Interviewer: The target is a bacterial DNA base-flipping protein: MDNHDSFPQRVYQIVAAIPEGYVTTYGEIAALAGSPRAARQVGGVLKRLPEGSRLPWHRVVNRQGVISLTGPDLQRQRQALLSEGVMVSGDGHIDMLRYRWRY

The starting nanobody is: EVQLVESGGGLVQPGGSLRLSCAASGRTSSILVMAWYRQAPGKGRELVAGIIRIGIIFYADSVKGRFTISRDNAKNTLYLQMNSLRPEDTAVYYCAAVVLYPDGDNPHAPNISTYWGQGTLVTVSS

In silico complex, binder last:
């Protein structure tokens, strides 16, 4: 593990690598970042990204394969995923067997 | 700013091997991900393999077991060893680097840019 990088920097690296058309979870990112119990901290890191960030945070969903946001924010993330070919139900559910990033 | 220069493409028979290189220069310390993409005629550009700075490597299913990505950090060079080549591997191969930089002057609000090389042609044909 590269101890140079802070936890947010490791999160950014992993999120930046998620390919278009795929999703992963806050918990998977936390595990890959070396802190497997830090899923909430991943959420906090991504929440602090500025509006308009090109980091593909929209490709990150919760453990159940559901968009964690509500209302208009849910629909914005849903539309971003639909535009990448990821099928998302109206209430934000994704078939993780089909769309989960495998590496 | 990051510059990427690919080399190593060429004509090879099915079953053959090639090794691609991608030399990176410029702000290489800010690179988060280096990856190989390929684009066959009439198709979109697709991911082949990538390496994240923290050491995670990923491959497209179509190349697993045949291709190996690696990086020499001292030389800032990304490699793709391609073995057991098939005609469907014929494509222009592009090196890509995802670079982290501050958004404006705010170091707590990071952003990314992707830089691409010029591409190197691989043709697998008898």
């Amino acid at each position: 593990m590269d101890n140079h990088d802070s936890f947010p920097q490791r999160v950014y690296q992993i999120v930046a690598a998620i390919p278009e058309g795929y999703v992963t979870t806050y918990g998977e990112i936390a595990a890959l970042a070396g802190s497997p119990r830090a899923a909430r901290q991943v959420g906090g890191v991504l929440k602090r990204l500025p509006e308009g960030s090109r980091l593909p945070w929209h490709r990150v969903v919760n453990r159940q394969g559901v968009i964690s946001l509500t209302g208009p924010d849910l629909q914005r993330q849903r539309q971003a995923l639909l535009s990448e070919g990821v099928m998302v139900s109206g209430d934000g559910h994704i078939d993780m067997l089909r769309y989960r990033w495998r590496y | 700013e990051v510059q990427l220069v690919e080399s190593g493409g060429g004509l090879v028979q099915p079953g053959g091997s090639l090794r691609l290189s991608c030399a990176a220069s410029g702000r290489t310390s800010s690179i988060l991900v280096m990856a190989w993409y390929r684009q066959a005629p009439g198709k979109g550009r697709e991911l082949v393999a990538g390496i994240i700075r923290i050491g995670i490597i990923f491959y497209a299913d179509s190349v697993k077991g045949r291709f190996t990505i690696s990086r020499d950090n001292a030389k800032n060079t990304l490699y793709l060893q391609m073995n057991s080549l098939r005609p469907e591997d014929t494509a222009v191969y592009y090196c890509a680097a995802v670079v982290l930089y501050p958004d404006g002057d705010n170091p707590h609000a990071p952003n990314i840019s992707t830089y691409w090389g010029q591409g190197t042609l691989v043709t697998v044909s008898s």

Where do they meet?

Designer: The site includes the target's helical residues from R10 to A17 and at L32, and loops around D5, L49 to P56, and W101 to Y103. Numbering runs sequentially along each chain, without an antibody scheme. All structures and binding effects here are computed predictions, not experimental findings.

Interviewer: What does D103->V do in the binder's CDR3?

Designer: D103 only grazes target P50, and the mutant is level with the start by the score. Valine finds no lasting contact, which may explain the tie, though binder N111 gains packing against target R54. The start remains the parent sequence, which changes only when a mutant beats it.

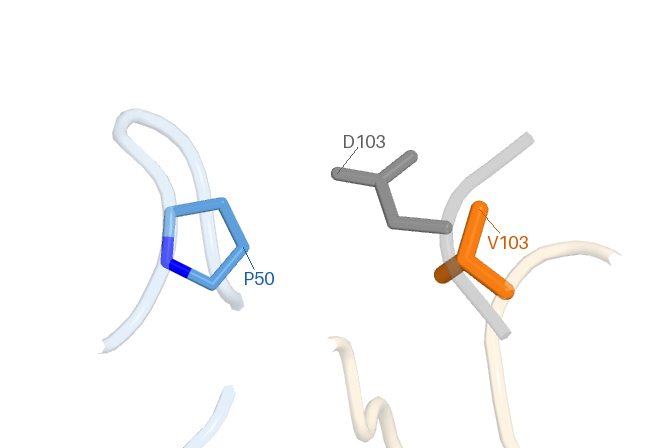
D103->V beside target P50, with the old side chain gray, the new one orange and target residues blue. Throughout, dashed lines are the polar contacts of just the one model drawn; the text counts only contacts that most of the models share.

Interviewer: And N111->Q + I112->V?

Designer: N111 hydrogen-bonds to the backbone of target R54, while I112 makes a backbone hydrogen bond to R54 and lies against R54 and L55. Predicted binding is about unchanged. Glutamine loses its bond, but valine keeps the backbone bond and the L55 contact, which may suffice.

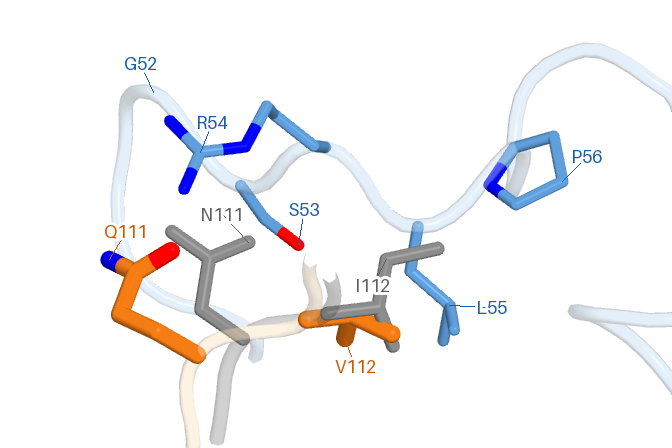
N111->Q + I112->V with target G52 to P56.

Interviewer: What about I56->M + L100->V?

Designer: I56, in CDR2, rests on target L32; L100, in CDR3, has no stable partner. This mutant is expected to be a weaker binder. Methionine additionally reaches target W101 and Y103, and valine stays unengaged, but binder I112 and S113 lose their hydrogen bonds to target R54. That loss may be the cost, and either swap could cause it.

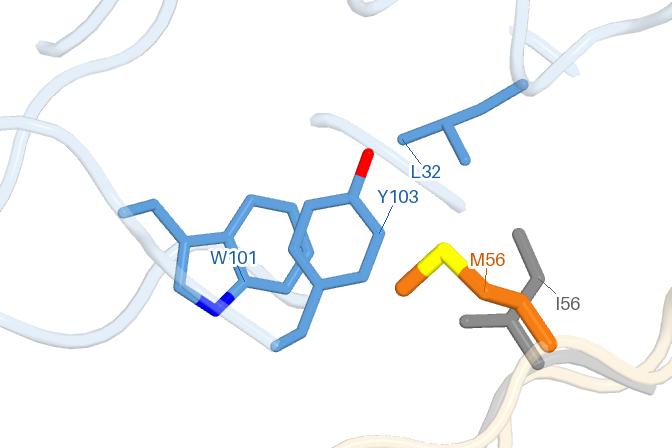
I56->M with target L32, W101 and Y103.

Interviewer: How does I54->L fare?

Designer: This CDR2 isoleucine touches target R10 and I14, with a backbone hydrogen bond to Q13. The score is essentially the same. Leucine keeps all of that and adds packing on Q13, so either isomer seems to fit.

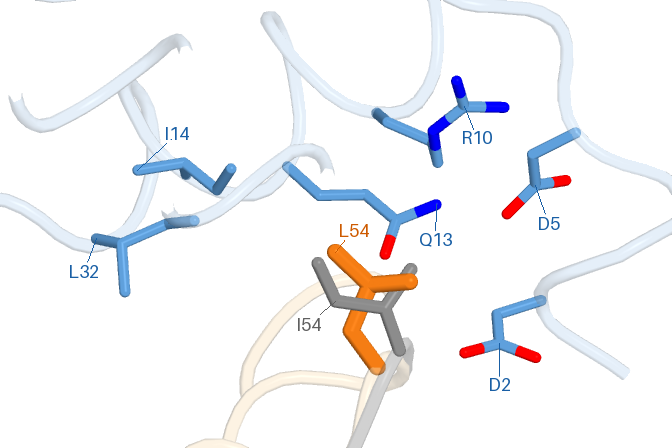
I54->L with target R10, Q13 and I14.

Interviewer: And V98->I, in CDR3?

Designer: V98 hardly reaches target A16. The mutant is superior by the score and becomes the parent sequence. Isoleucine settles against A16, its extra carbon probably filling a small gap, and binder N111 gains packing on target R54.

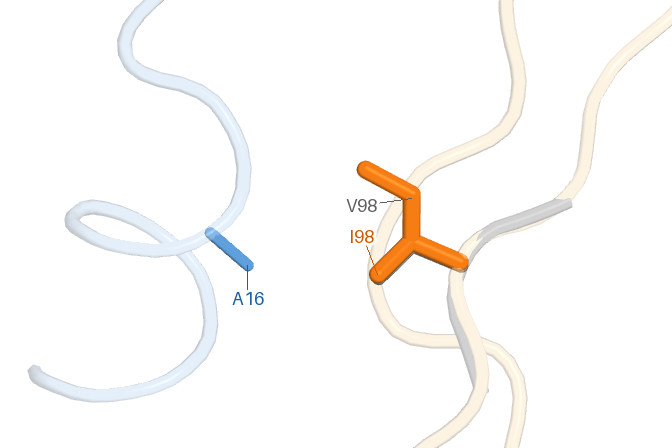
V98->I beside target A16.

Interviewer: What happens with R53->H + I112->F?

Designer: R53, in CDR2, forms a salt bridge with target D5 and leans on Q13; I112 holds target R54 and L55. A far weaker binder is expected. No reliable bound arrangement emerges, so lost charge and crowding by phenylalanine are only possible explanations.

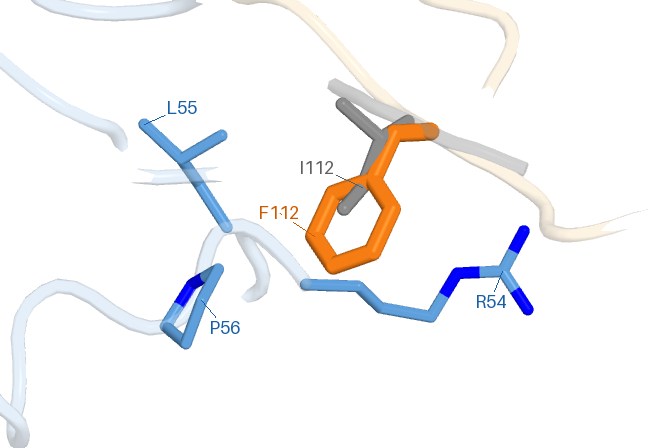
I112->F with target R54, L55 and P56.

Interviewer: And F58->E?

Designer: The CDR2 ring of F58 sits against target A17, W101 and Y103. By the score, the mutant is far inferior. Its placement is too uncertain to describe, but a charged carboxylate is probably a poor match for that nonpolar, aromatic patch.

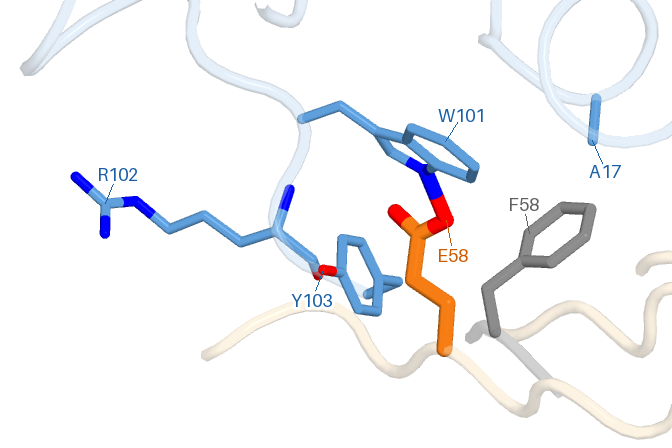
F58->E with target A17 and W101 to Y103.

Interviewer: What does I52->Y do?

Designer: I52, also in CDR2, contacts target Q13 and A17. The mutant is expected to bind more weakly. Tyrosine hydrogen-bonds to the A17 backbone and touches A17 and W101, and binder I54 reaches target M1. However, binder R53 loses target D5 and Q13, and binder V33 loses target A16. The large ring seems to displace its neighbours.

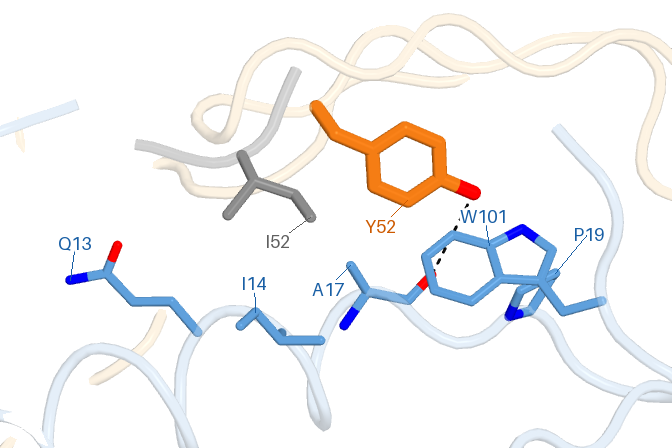
I52->Y with target Q13, A17 and W101.

Interviewer: How about I98->V + P110->V?

Designer: I98 meets target A16, and P110, in CDR3, meets target Y12 and L49. The pair is inferior by the score. V98 scarcely contacts A16, and V110 keeps only Y12. Undoing the earlier gain probably contributes, leaving the proline's share unclear.

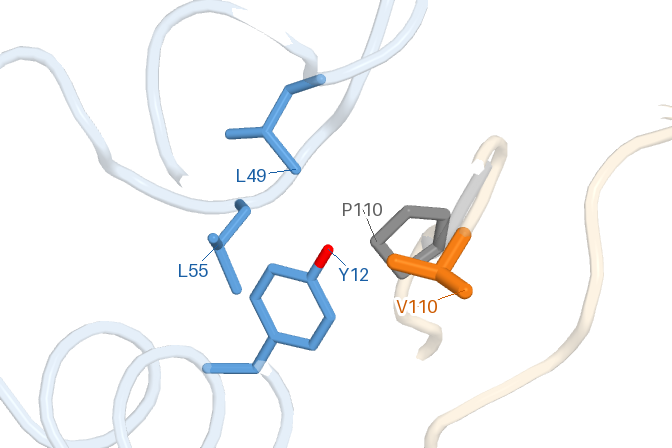
P110->V with target Y12, L49 and L55.

Interviewer: And I56->L + I57->L?

Designer: I56 rests on target L32, while I57 just brushes target Y103. This mutant is expected to be a stronger binder, and both swaps join the parent sequence. L56 touches Y103 as well as L32, L57 stays marginal, and binder Y101 loses a hydrogen bond to target R54. Better packing at 56 is plausible, but neither swap is tested alone.

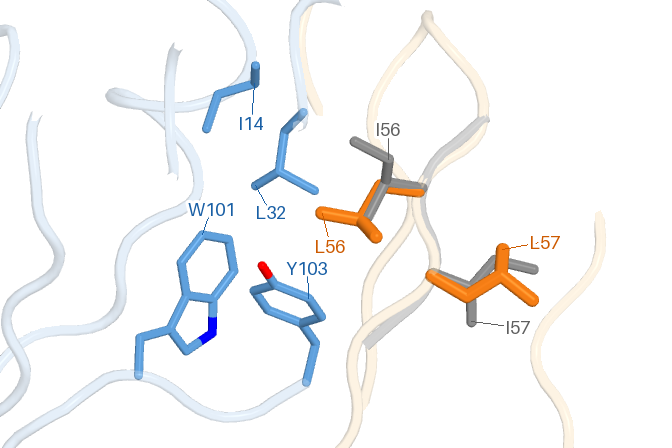
I56->L + I57->L with target I14, L32, W101 and Y103.

Interviewer: What about R53->G?

Designer: The arginine pairs with target D5 and lies against Q13. The mutant is expected to be a much weaker binder. Glycine holds no stable contact, suggesting that the charge pair matters; it may also loosen the loop.

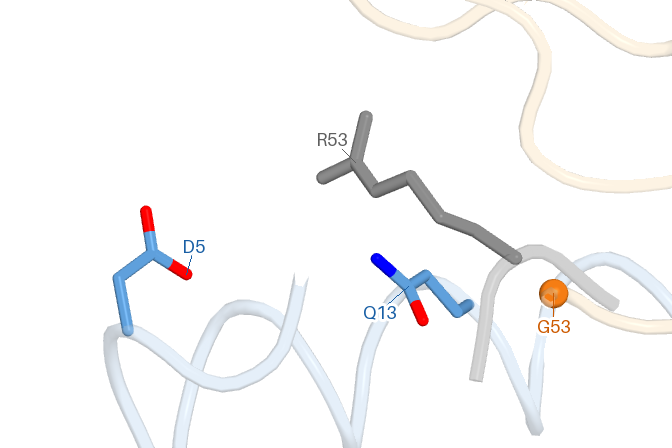
R53->G with target D5 and Q13.

Interviewer: How does F58->Y + P110->T compare?

Designer: F58 contacts target A17, W101 and Y103. P110 now touches target Y12, L49 and P50, with a backbone hydrogen bond to S53. The score marks this mutant as inferior. Tyrosine preserves the ring's contacts, whereas threonine retains only Y12. That points toward the lost proline, without clearing the tyrosine.

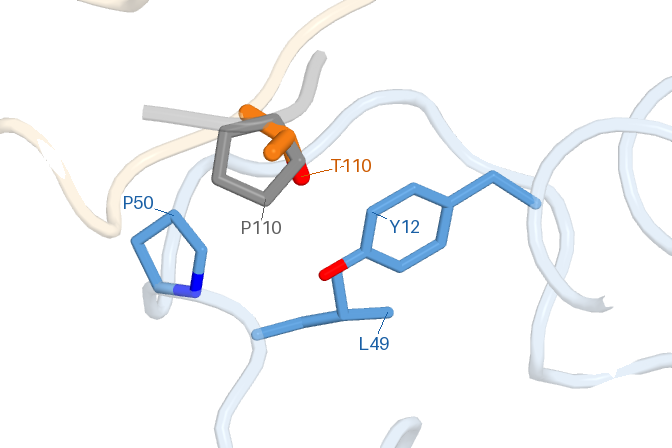
P110->T with target Y12, L49 and P50.

Interviewer: And L56->N?

Designer: L56 lies against target L32 and Y103. Much weaker binding is predicted. Asparagine only skims L32. It is close to leucine in size, so its polar amide is the likely mismatch with this hydrophobic surface.

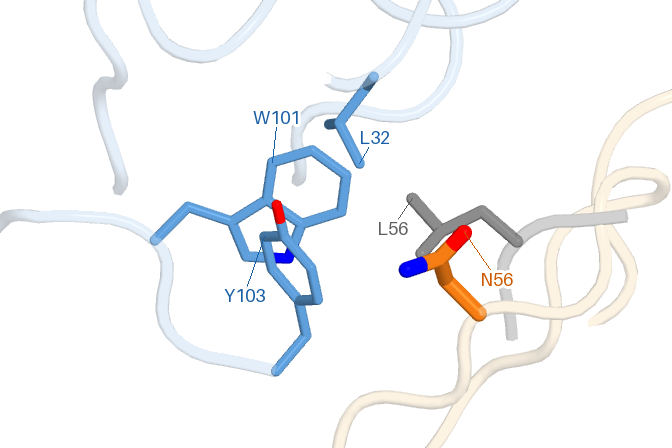
L56->N with target L32, W101 and Y103.

Interviewer: What comes of I52->F + P110->Y?

Designer: I52 touches target Q13, I14 and A17, and P110 engages target Y12, L49, P50 and S53. The mutant is far inferior by the score, with no dependable model of the complex. Either ring may be too bulky for its space.

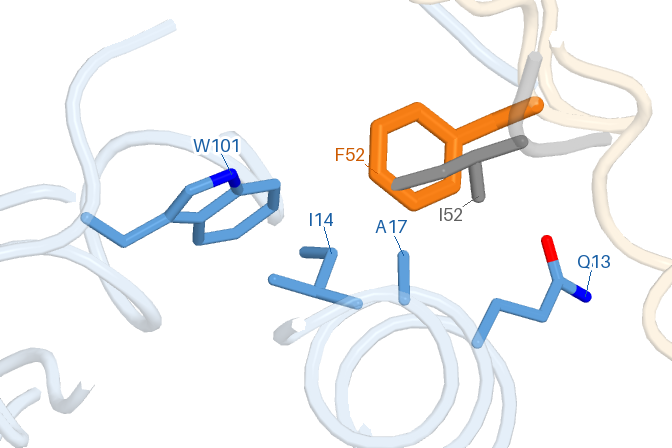
I52->F with target Q13, I14, A17 and W101.

Interviewer: And L32->I, in the binder's CDR1?

Designer: That leucine contacts target Y12 and Q13. A stronger binder is expected, so this becomes the parent sequence. Isoleucine keeps only Q13, and binder V33 loses target A16; the contacts do not explain the gain.

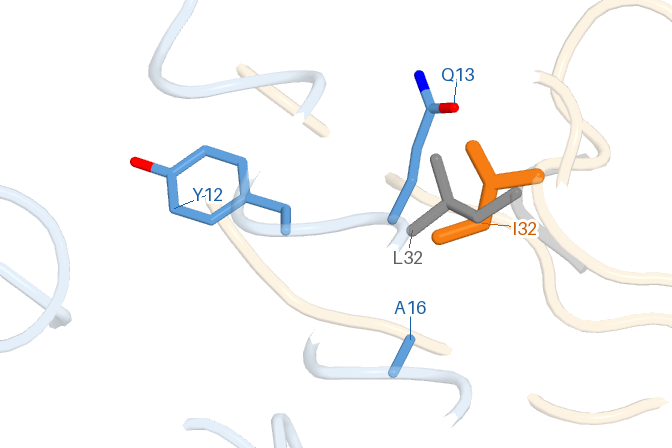
Binder L32->I with target Y12, Q13 and A16.

Interviewer: What does R53->N do?

Designer: R53 still forms its salt bridge with target D5. The mutant is inferior by the score. Asparagine merely grazes target Q13, and is presumably unable to replace arginine because it is shorter and uncharged.

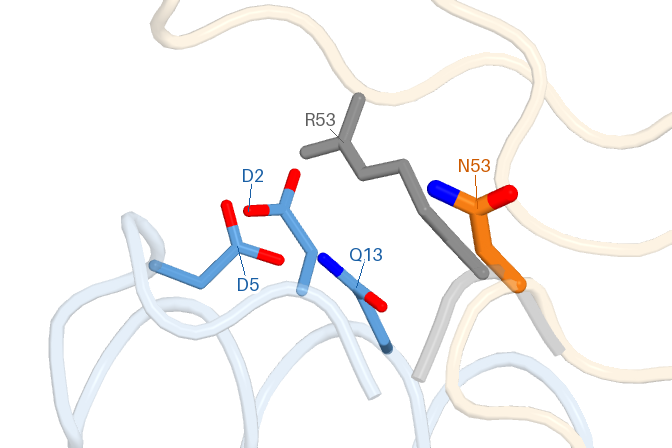
R53->N with target D2, D5 and Q13.

Interviewer: Which sequence ranks highest overall?

Designer: The one carrying L32->I + I56->L + I57->L + V98->I, which has a confidently modelled interface and is expected to be a far stronger binder than the start: EVQLVESGGGLVQPGGSLRLSCAASGRTSSIIVMAWYRQAPGKGRELVAGIIRIGLLFYADSVKGRFTISRDNAKNTLYLQMNSLRPEDTAVYYCAAIVLYPDGDNPHAPNISTYWGQGTLVTVSS

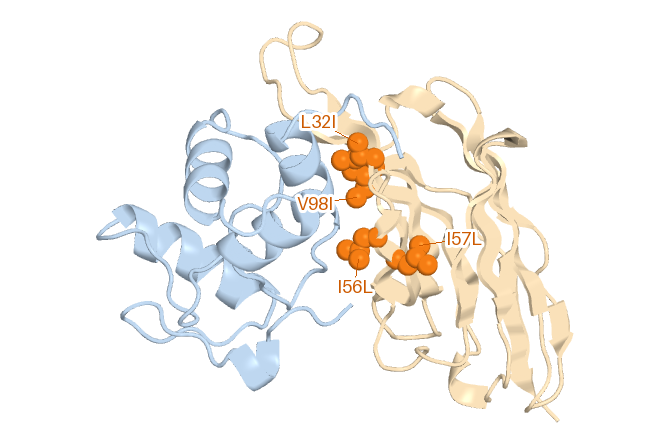
The whole final complex, with the target pale blue, the binder pale orange and side chains that differ from the start as orange spheres.

Interviewer: What does this target want from a binder?

Designer: The predictions favor a largely hydrophobic CDR2 with a well-placed positive charge. That means arginine at binder position 53 for target D5, isoleucine at 52 against target Q13 and A17, and isoleucine or leucine at 54 against target R10 and I14. Leucine at 56, carried with leucine at 57, and phenylalanine at 58 cover the target's patch around W101 and Y103.

Elsewhere they favor isoleucine at binder 32 and 98, facing target Q13 and A16, and probably proline at 110 against target Y12 and L49. Binder 112 suits an aliphatic side chain beside target L55, with the hydrogen bonds from 112 and 113 to target R54 preserved.

They disfavor removing the charge at binder 53, a polar amide at 56, an acid at 58 and aromatic bulk at 52. Rings at 110 and 112 are suspect too, though they appear only alongside other swaps.